Interviewer: The target is a glycosyltransferase family 2 protein from Acinetobacter, possibly just one domain: MYISIGIPFFNAEKYLEDAIKSVLAQTFQNWELILVDDGSIDRSLEIARSFNDPRIRIIADGHNRRLAYRLNQIIN

The starting binder is an antibody Fv: VH: QVQLQQPGAELVKPGASVKLSCKASGYTITRYPINWVKQRPGQGLEWIGNIYTRVDLANYNERFKSKATLTVDTSSSTAYMQLSSLTSDDSAVYYCARLPSQYTDEDYWGQGTLVTVSA VL: EIVMTQAAPSVPVTPGESVSISCRSSKSLMLSNGESLLYWFLQRPGQSPQLLIYRASNRYSGVPDRFSGSGSGTAFTLRISRVEAEDVGVYYCLQVRVVPPTFGAGTKLELK

Modelled complex:
């Protein structure tokens, strides 16, 4: 079984590390994590990129397009 | 200057354990994972595992899951690999490294620690 | 697990010649953006490995322009034009597309 997990984020430097940690700590390994930045200006992108895990994909276009747009981007 | 400093050699007896160190300088150790790589004399490179230093979680090659334990002490900027139940097959050079990935186009390697397992 | 195959264990060369070293993967290394997560390293005698080429075709900083990488997907080539004595060593390909990352077995470049 293969699970895709999508997390949109904006200025989430205070909680993003814990969210990623919880996915990395899963006992099953057949997942991908899609992190979609909605134009963060804090340390969120730095934190997301620091994991360097091939199961983690980061999408960042530098624009704040709001949650609904980013959720549609993840589904597609 | 980013550096990963490793001791040059360890001589150990069969059945014992050894804990190899990798001291990071020139960057904040929590910013990048530390990888460990094995190379037997005259042989190729094998990835042992890495440690996500930001969250203190290790990820292992299945071949090494019962052999290696990866830890990090962020206060001393030092990563560790413990090798257990040593046999002659464990005699090798062990590198710590920052490896390239999708988001990192650089590498940094320690000089390697030669582990020799002999009676 | 992705198996990386470097079919030639060694390649003898005369200084000044050009040489190509092949690497194949058992599965595609390509991302959706078309980049391949394939890396070339050189390990000179007595030294740690060092990065030469990142993401299949990009020369790492400080690497002479006689080194070039090409290929995508499952088949990759490192080309060394005008081989010099300092190019002697073992060349490894590495994939980081999936866990575990895996190296090819290496291709030793020897002067004849």
């Amino acid at each position: 079984m293969y699970i895709s997990i999508g997390i949109p984020f904006f200025n989430a430097e205070k909680y993003l590390e814990d969210a990623i940690k919880s996915v990395l700590a899963q006992t099953f390994q057949n997942w991908e994590l899609i992190l979609v930045d909605d134009g963060s200006i804090d340390r969120s992108l730095e934190i997301a990129r620091s994991f360097n895990d091939p199961r983690i994909r980061i999408i960042a276009d530098g624009h704040n397009r709001r949650l609904a747009y980013r959720l549609n981007q993840i589904i597609n | 200057q980013v550096q990963l400093q490793q001791p040059g050699a360890e001589l150990v007896k069969p059945g014992a354990s050894v804990k190899l160190s990798c001291k990071a300088s020139g960057y904040t150790i929590t910013r990048y994972p530390i990888n460990w790589v094995k190379q037997r004399p005259g042989q190729g490179l094998e990835w042992i595992g890495n440690i996500y230093t930001r969250v203190d979680l290790a990820n292992y090659n299945e071949r090494f899951k019962s052999k290696a334990t990866l830890t990090v002490d962020t206060s001393s900027s030092t990563a560790y690999m413990q090798l257990s139940s040593l046999t002659s097959d464990d005699s090798a050079v062990y590198y710590c490294a920052r490896l390239p990935s999708q988001y990192t186009d650089e590498d940094y390697w320690g000089q390697g620690t030669l582990v020799t397992v002999s009676a | 697990e992705i198996v990386m195959t470097q079919a030639a264990p060694s390649v003898p060369v005369t200084p000044g010649e050009s040489v190509s070293i092949s690497c194949r993967s058992s599965k595609s290394l390509m991302l959706s953006n078309g980049e391949s997560l394939l890396y070339w390293f050189l390990q000179r005698p007595g030294q740690s490995p060092q990065l030469l080429i990142y993401r299949a075709s990009n020369r790492y900083s400080g690497v002479p322009d006689r080194f070039s990488g090409s290929g995508s997907g499952t088949a990759f080539t490192l080309r060394i034009s005008r081989v010099e004595a300092e190019d002697v060593g073992v060349y490894y390909c590495l994939q980081v597309r999936v866990v575990p990352p895996t190296f090819g077995a290496g291709t030793k470049l020897e002067l004849k």

Where do they meet?

Designer: All structures and outcomes here are computed, not measured. Binder residues carry VH or VL, numbered sequentially along each chain; the rest are the target's. The site centres on the loop from F51 to P54, flanked by helical residues such as E17, L24 and R49 and a strand carrying I58. VH makes most of the starting contacts.

Interviewer: Round one brings VH P33V and VH R54Q. Keep or toss?

Designer: Toss; predicted binding worsens. VH P33 rests against F51 and N52, while VH R54 forms a salt bridge with E17, hydrogen-bonds to S50 and lies along I47 and F51. Glutamine cannot supply that charge, but the variant has no reliable pose, and either change could be responsible.

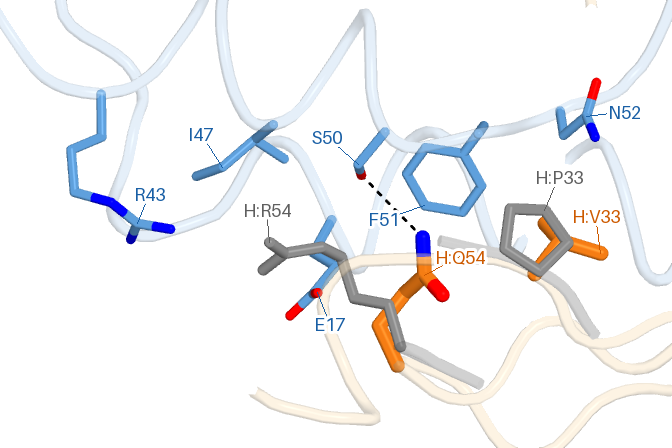
VH R54Q and VH P33V near E17, F51 and N52, with old side chains gray, new ones orange and target residues blue. Each close-up shows one of several predicted models, with close polar atoms joined by dashes; a bond that most other predictions lack is treated as absent in the text.

Interviewer: Do VH Y32I, VH R54N and VH Y103H make the association less stable?

Designer: Yes, it is predicted to be less stable. In the running best, VH Y32 only grazes the target, but VH Y103 lies against R49 and I58 and hydrogen-bonds to the I58 backbone. Shortening it while removing the charge of VH R54 may weaken both flanks, though the new contacts are uncertain.

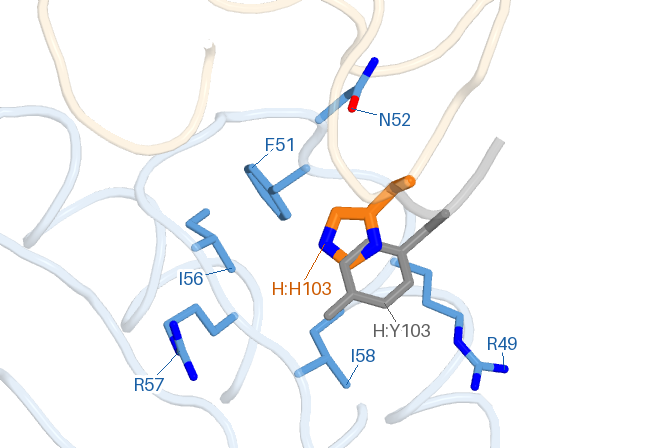
VH Y103H near R49, R57 and I58.

Interviewer: Is VH Y32F alone an upgrade or a downgrade?

Designer: Neither; it is modelled as a sideways move. Both rings just brush S50 and N52, so the hydroxyl seems to add little. The starting design stays.

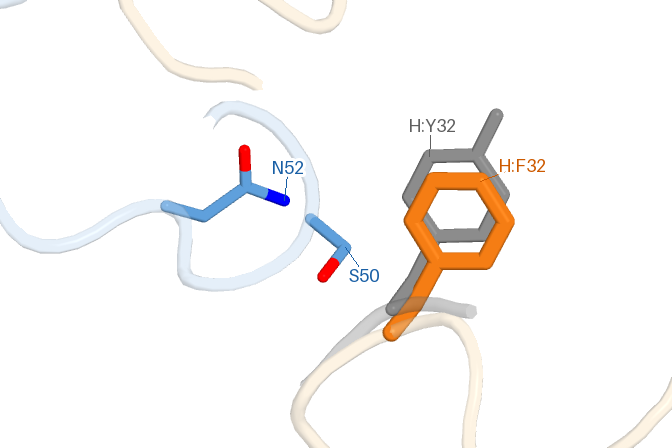
VH Y32F beside S50 and N52.

Interviewer: Do VH Y52R, VH Y103V and VL V99L impair binding?

Designer: Yes, predicted binding is impaired, and no clear pose emerges. VH Y52 covers L24 and F51 and hydrogen-bonds to D53, a mixed surface that suits tyrosine. Valine at VH 103 has no polar tip, and leucine adds bulk where VL V99 meets P54. Their effects cannot be separated.

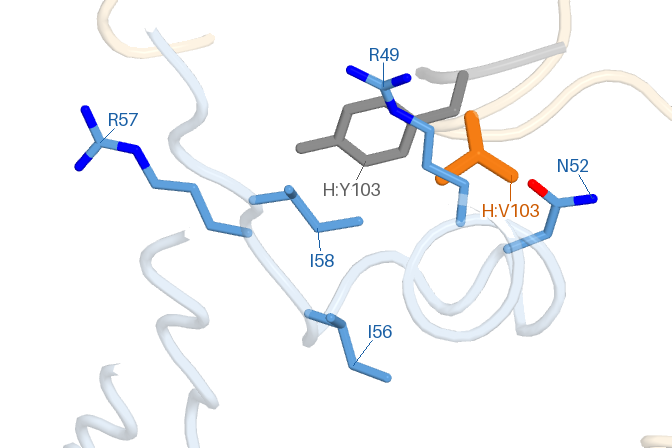
VH Y103V overlaid on the earlier pose, near R49 and I58.

Interviewer: VL V99P: keep or toss?

Designer: Toss; the computed binding is worse. Valine sits against P54, and with proline the complex cannot be placed reliably. Proline restricts the backbone, which may disturb this loop in the starting design.

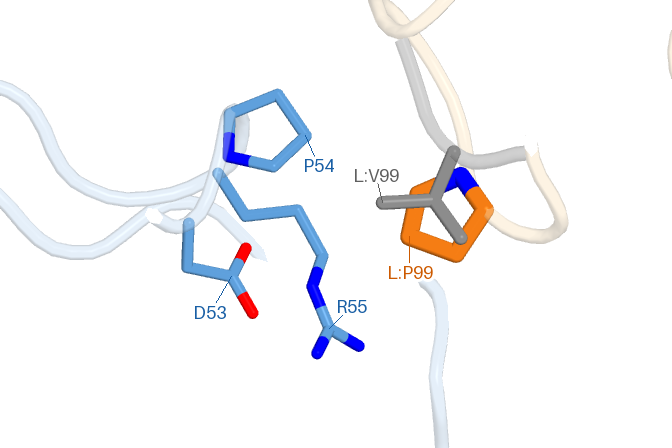
VL V99P near D53, P54 and R55.

Interviewer: Do VH R31K, VL S32T and VL V96Y make the association less stable?

Designer: No, it is predicted to be far more stable, and this becomes the running best. Lysine at VH 31 retains the salt bridge with E46 and adds a backbone hydrogen bond to S50. VL T32 skims R57, as serine does. VL Y96 settles against P54, which valine hardly reaches. Aromatic rings pair well with proline, although the credit belongs to the group.

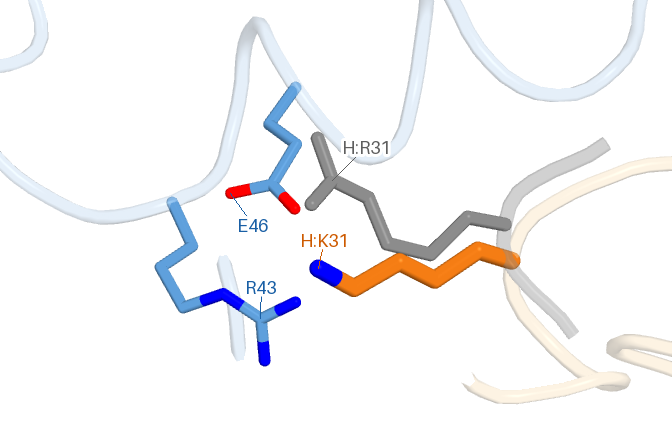
VH R31K near R43 and E46.

Interviewer: VH Y32S with VH R54F: upgrade or downgrade?

Designer: A large predicted downgrade, with no dependable pose. Serine gives up the ring that now rests on S50. Phenylalanine at VH 54 might suit I47 and F51, but it offers nothing to the charge of E17 and no side-chain hydrogen bond to S50.

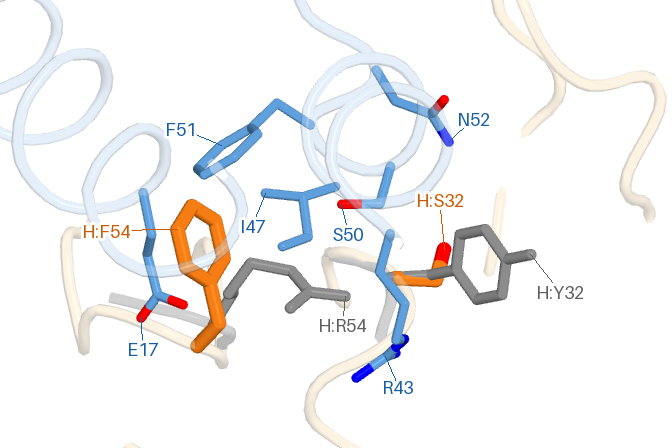
VH R54F and VH Y32S overlaid on the earlier pose, near E17, I47, S50 and F51.

Interviewer: Do VH K31R and VL Y96W impair binding?

Designer: No, they improve predicted binding, and both carry forward. The restored VH R31 makes a backbone hydrogen bond to N52 in place of lysine's links to E46 and S50, while VL W96 presents a broader ring to P54. The pose shifts: VH Y32 meets N52, VH S101 meets D53 and VH Q102 meets R57. Meanwhile VH T104 loses its hydrogen bond to N52, and VL V99 leaves P54. The gain may reflect this overall refitting.

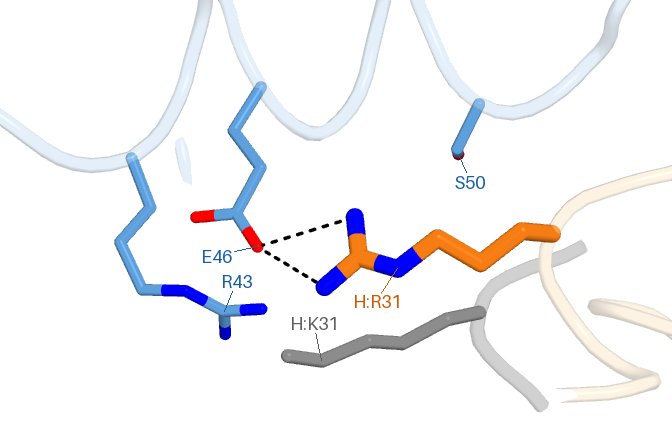
VH K31R near R43, E46 and S50.

Interviewer: VH R31I, VH P33Y and VH R54N: keep or toss?

Designer: Toss; modelled binding falls sharply, and the placement is unclear. VH R31 bonds through its backbone, which isoleucine could also do. Tyrosine may crowd F51 and N52 where VH P33 fits, and asparagine cannot form the E17 salt bridge.

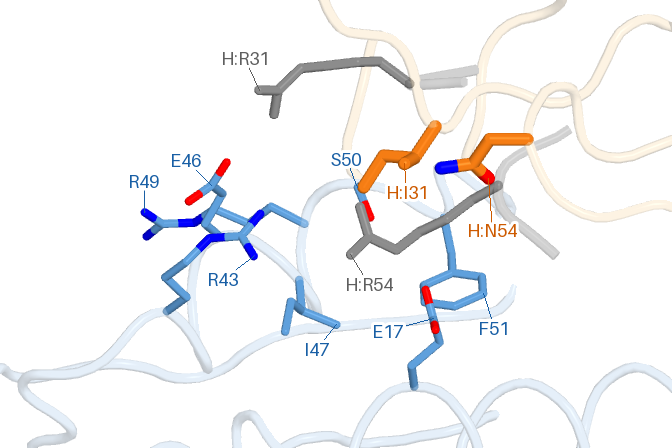
VH R54N and VH R31I overlaid on the earlier pose, near E17, E46, S50 and F51.

Interviewer: Does VL W96V make the association less stable?

Designer: Yes, much less stable in the prediction. Tryptophan lies against P54, and returning to valine leaves no convincing pose. This single change shows that the running best depends on the position, probably because a small side chain cannot cover the proline.

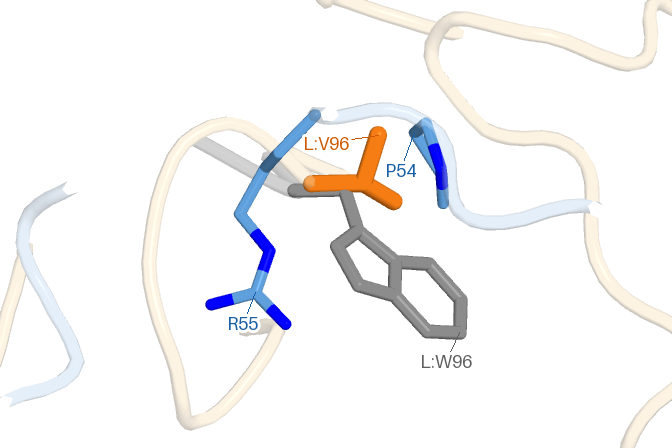
VL W96V overlaid on the earlier pose, beside P54 and R55.

Interviewer: Are VH R31K, VH S101R and VL L31N an upgrade or a downgrade?

Designer: A steep computed downgrade. VH S101 tucks against N52, D53 and P54, hydrogen-bonding to N52, and arginine may be too large there. Asparagine replaces the VL L31 packing against E32 with a more polar group. Lysine at VH 31 has served in an earlier running best, so it seems less suspect, but no trustworthy pose settles the question.

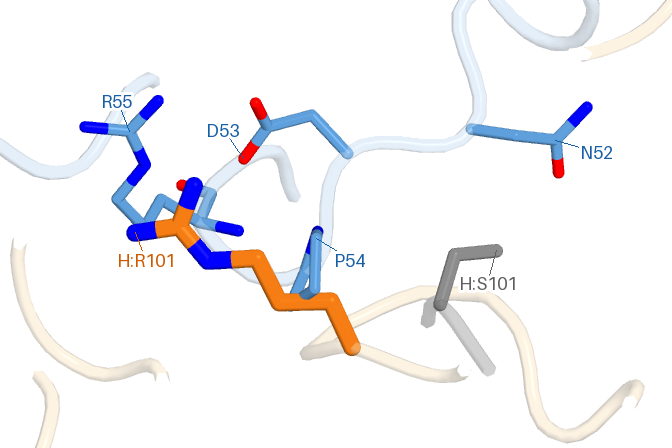
VH S101R overlaid on the earlier pose, near N52, D53 and P54.

Interviewer: Does VH Y103E impair binding?

Designer: No, predicted binding improves, giving a new running best. Glutamate trades tyrosine's hydrogen bond to the I58 backbone for a salt bridge with R49, while still lying against I58. Complementing that positive charge apparently outweighs the losses, which include the VH R54 hydrogen bond to S50 and the VH S101 contact with D53.

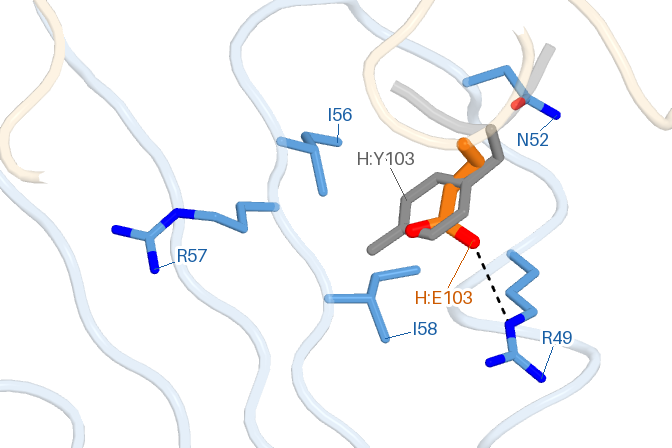
VH Y103E near R49, R57 and I58.

Interviewer: VL Y39I with VL R97V: keep or toss?

Designer: Toss; binding is expected to be far worse. VL 39 loses its faint contact with P54. Valine at VL 97 still touches Y2 but lacks arginine's hydrogen bond to the W31 backbone. Elsewhere, VL S28 loses its backbone bond to Y2, VH Q102 leaves R57, and VH E103 exchanges R49 for the I58 backbone. The disturbance seems to spread across both chains.

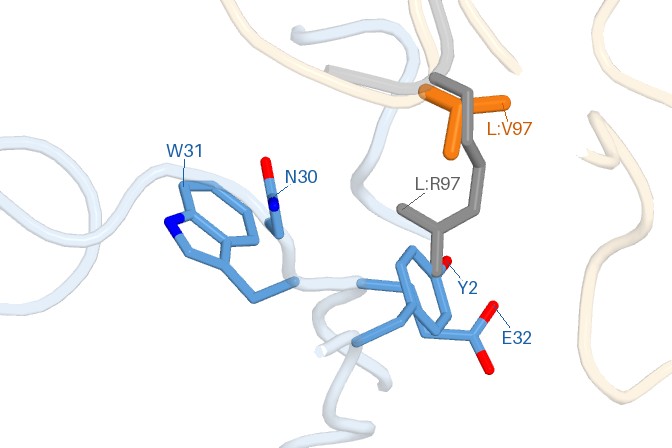
VL R97V near Y2, N30 and W31.

Interviewer: Do VH R31N, VL T32S and VL N33A make the association less stable?

Designer: No, predicted stability is about the same, so the running best stands. VH N31 preserves the backbone bond to N52. VL S32 keeps the hydrogen bonds to E32 but loses threonine's packing there and its bond to R57, and VL A33 scarcely reaches R57. VH R54 swaps its E17 salt bridge for a bond to S50. The contacts don't fully explain why these losses cost so little.

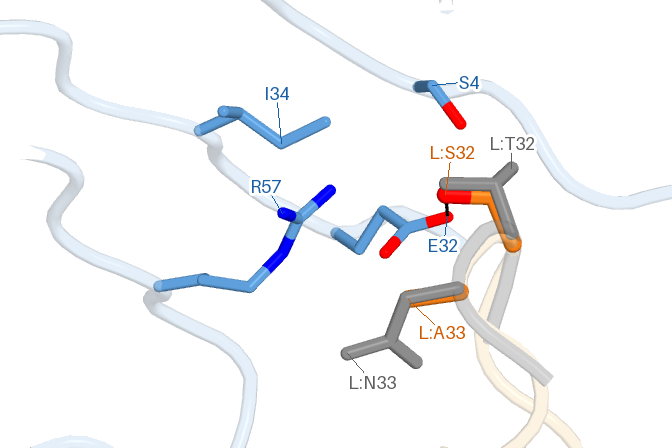
VL T32S and VL N33A near E32 and R57.

Interviewer: VL V99P with VL P101Y: upgrade or downgrade?

Designer: Neither; the prediction is level, and they are not carried forward. VL P99 keeps valine's contact with Q29 and adds R55. VL Y101 reaches P54 and hydrogen-bonds to R55, where proline has no steady contact. VH Q102 and VH E103 gain bonds to the I56 and I58 backbones, but the R49 salt bridge and the VL L37 contact with R55 disappear. Gains and losses seem to cancel. Unlike in round five, VL P99 is tolerated, perhaps through the shifted pose or its accompanying change.

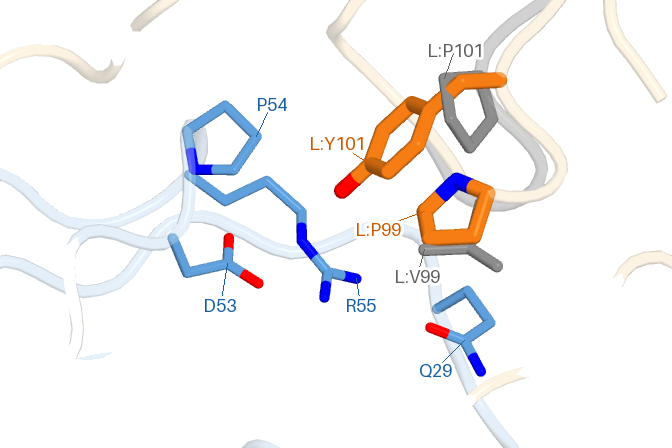
VL V99P and VL P101Y near Q29, P54 and R55.

Interviewer: Which design is best overall?

Designer: The round twelve design, carrying VH Y103E, VL S32T and VL V96W. It has a confidently modelled interface and is predicted to bind far better than the start: VH: QVQLQQPGAELVKPGASVKLSCKASGYTITRYPINWVKQRPGQGLEWIGNIYTRVDLANYNERFKSKATLTVDTSSSTAYMQLSSLTSDDSAVYYCARLPSQETDEDYWGQGTLVTVSA VL: EIVMTQAAPSVPVTPGESVSISCRSSKSLMLTNGESLLYWFLQRPGQSPQLLIYRASNRYSGVPDRFSGSGSGTAFTLRISRVEAEDVGVYYCLQWRVVPPTFGAGTKLELK

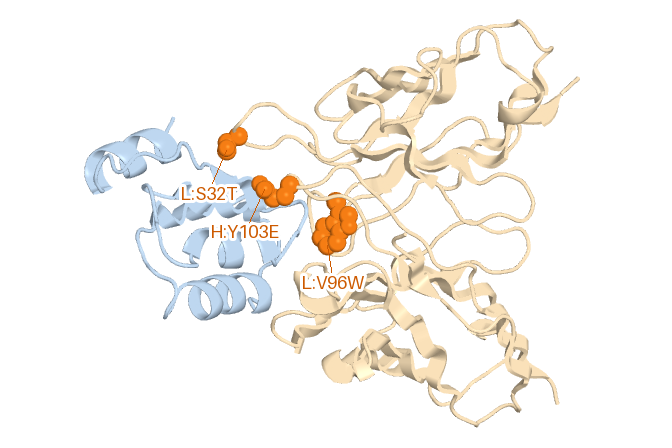
The final complex, with the target pale blue, the binder pale orange and side chains that differ from the start as orange spheres.

Interviewer: What does this target want from a binder?

Designer: The predictions favor a large aromatic at VL 96 against P54 and R55, and glutamate at VH 103 facing R49. Those have the clearest support, from single changes. They also favor compact VH P33 and VH S101 beside N52, VH Y52 across L24 and D53, VH R54 spanning E17, I47 and F51, and VL R97 reaching the W31 backbone, though that evidence comes from grouped changes. Every variant replacing VH R54 fares worse, yet its salt bridge can lapse without a net predicted cost.

VH 31 accepts several polar side chains, and VL 32 either small hydroxyl residue facing E32. The predictions argue against shrinking VL 96, crowding the N52 loop or removing the long arginines at VH 54 and VL 97. Proline at VL 99 depends on its context, and extra contacts may bring no gain when they displace existing ones.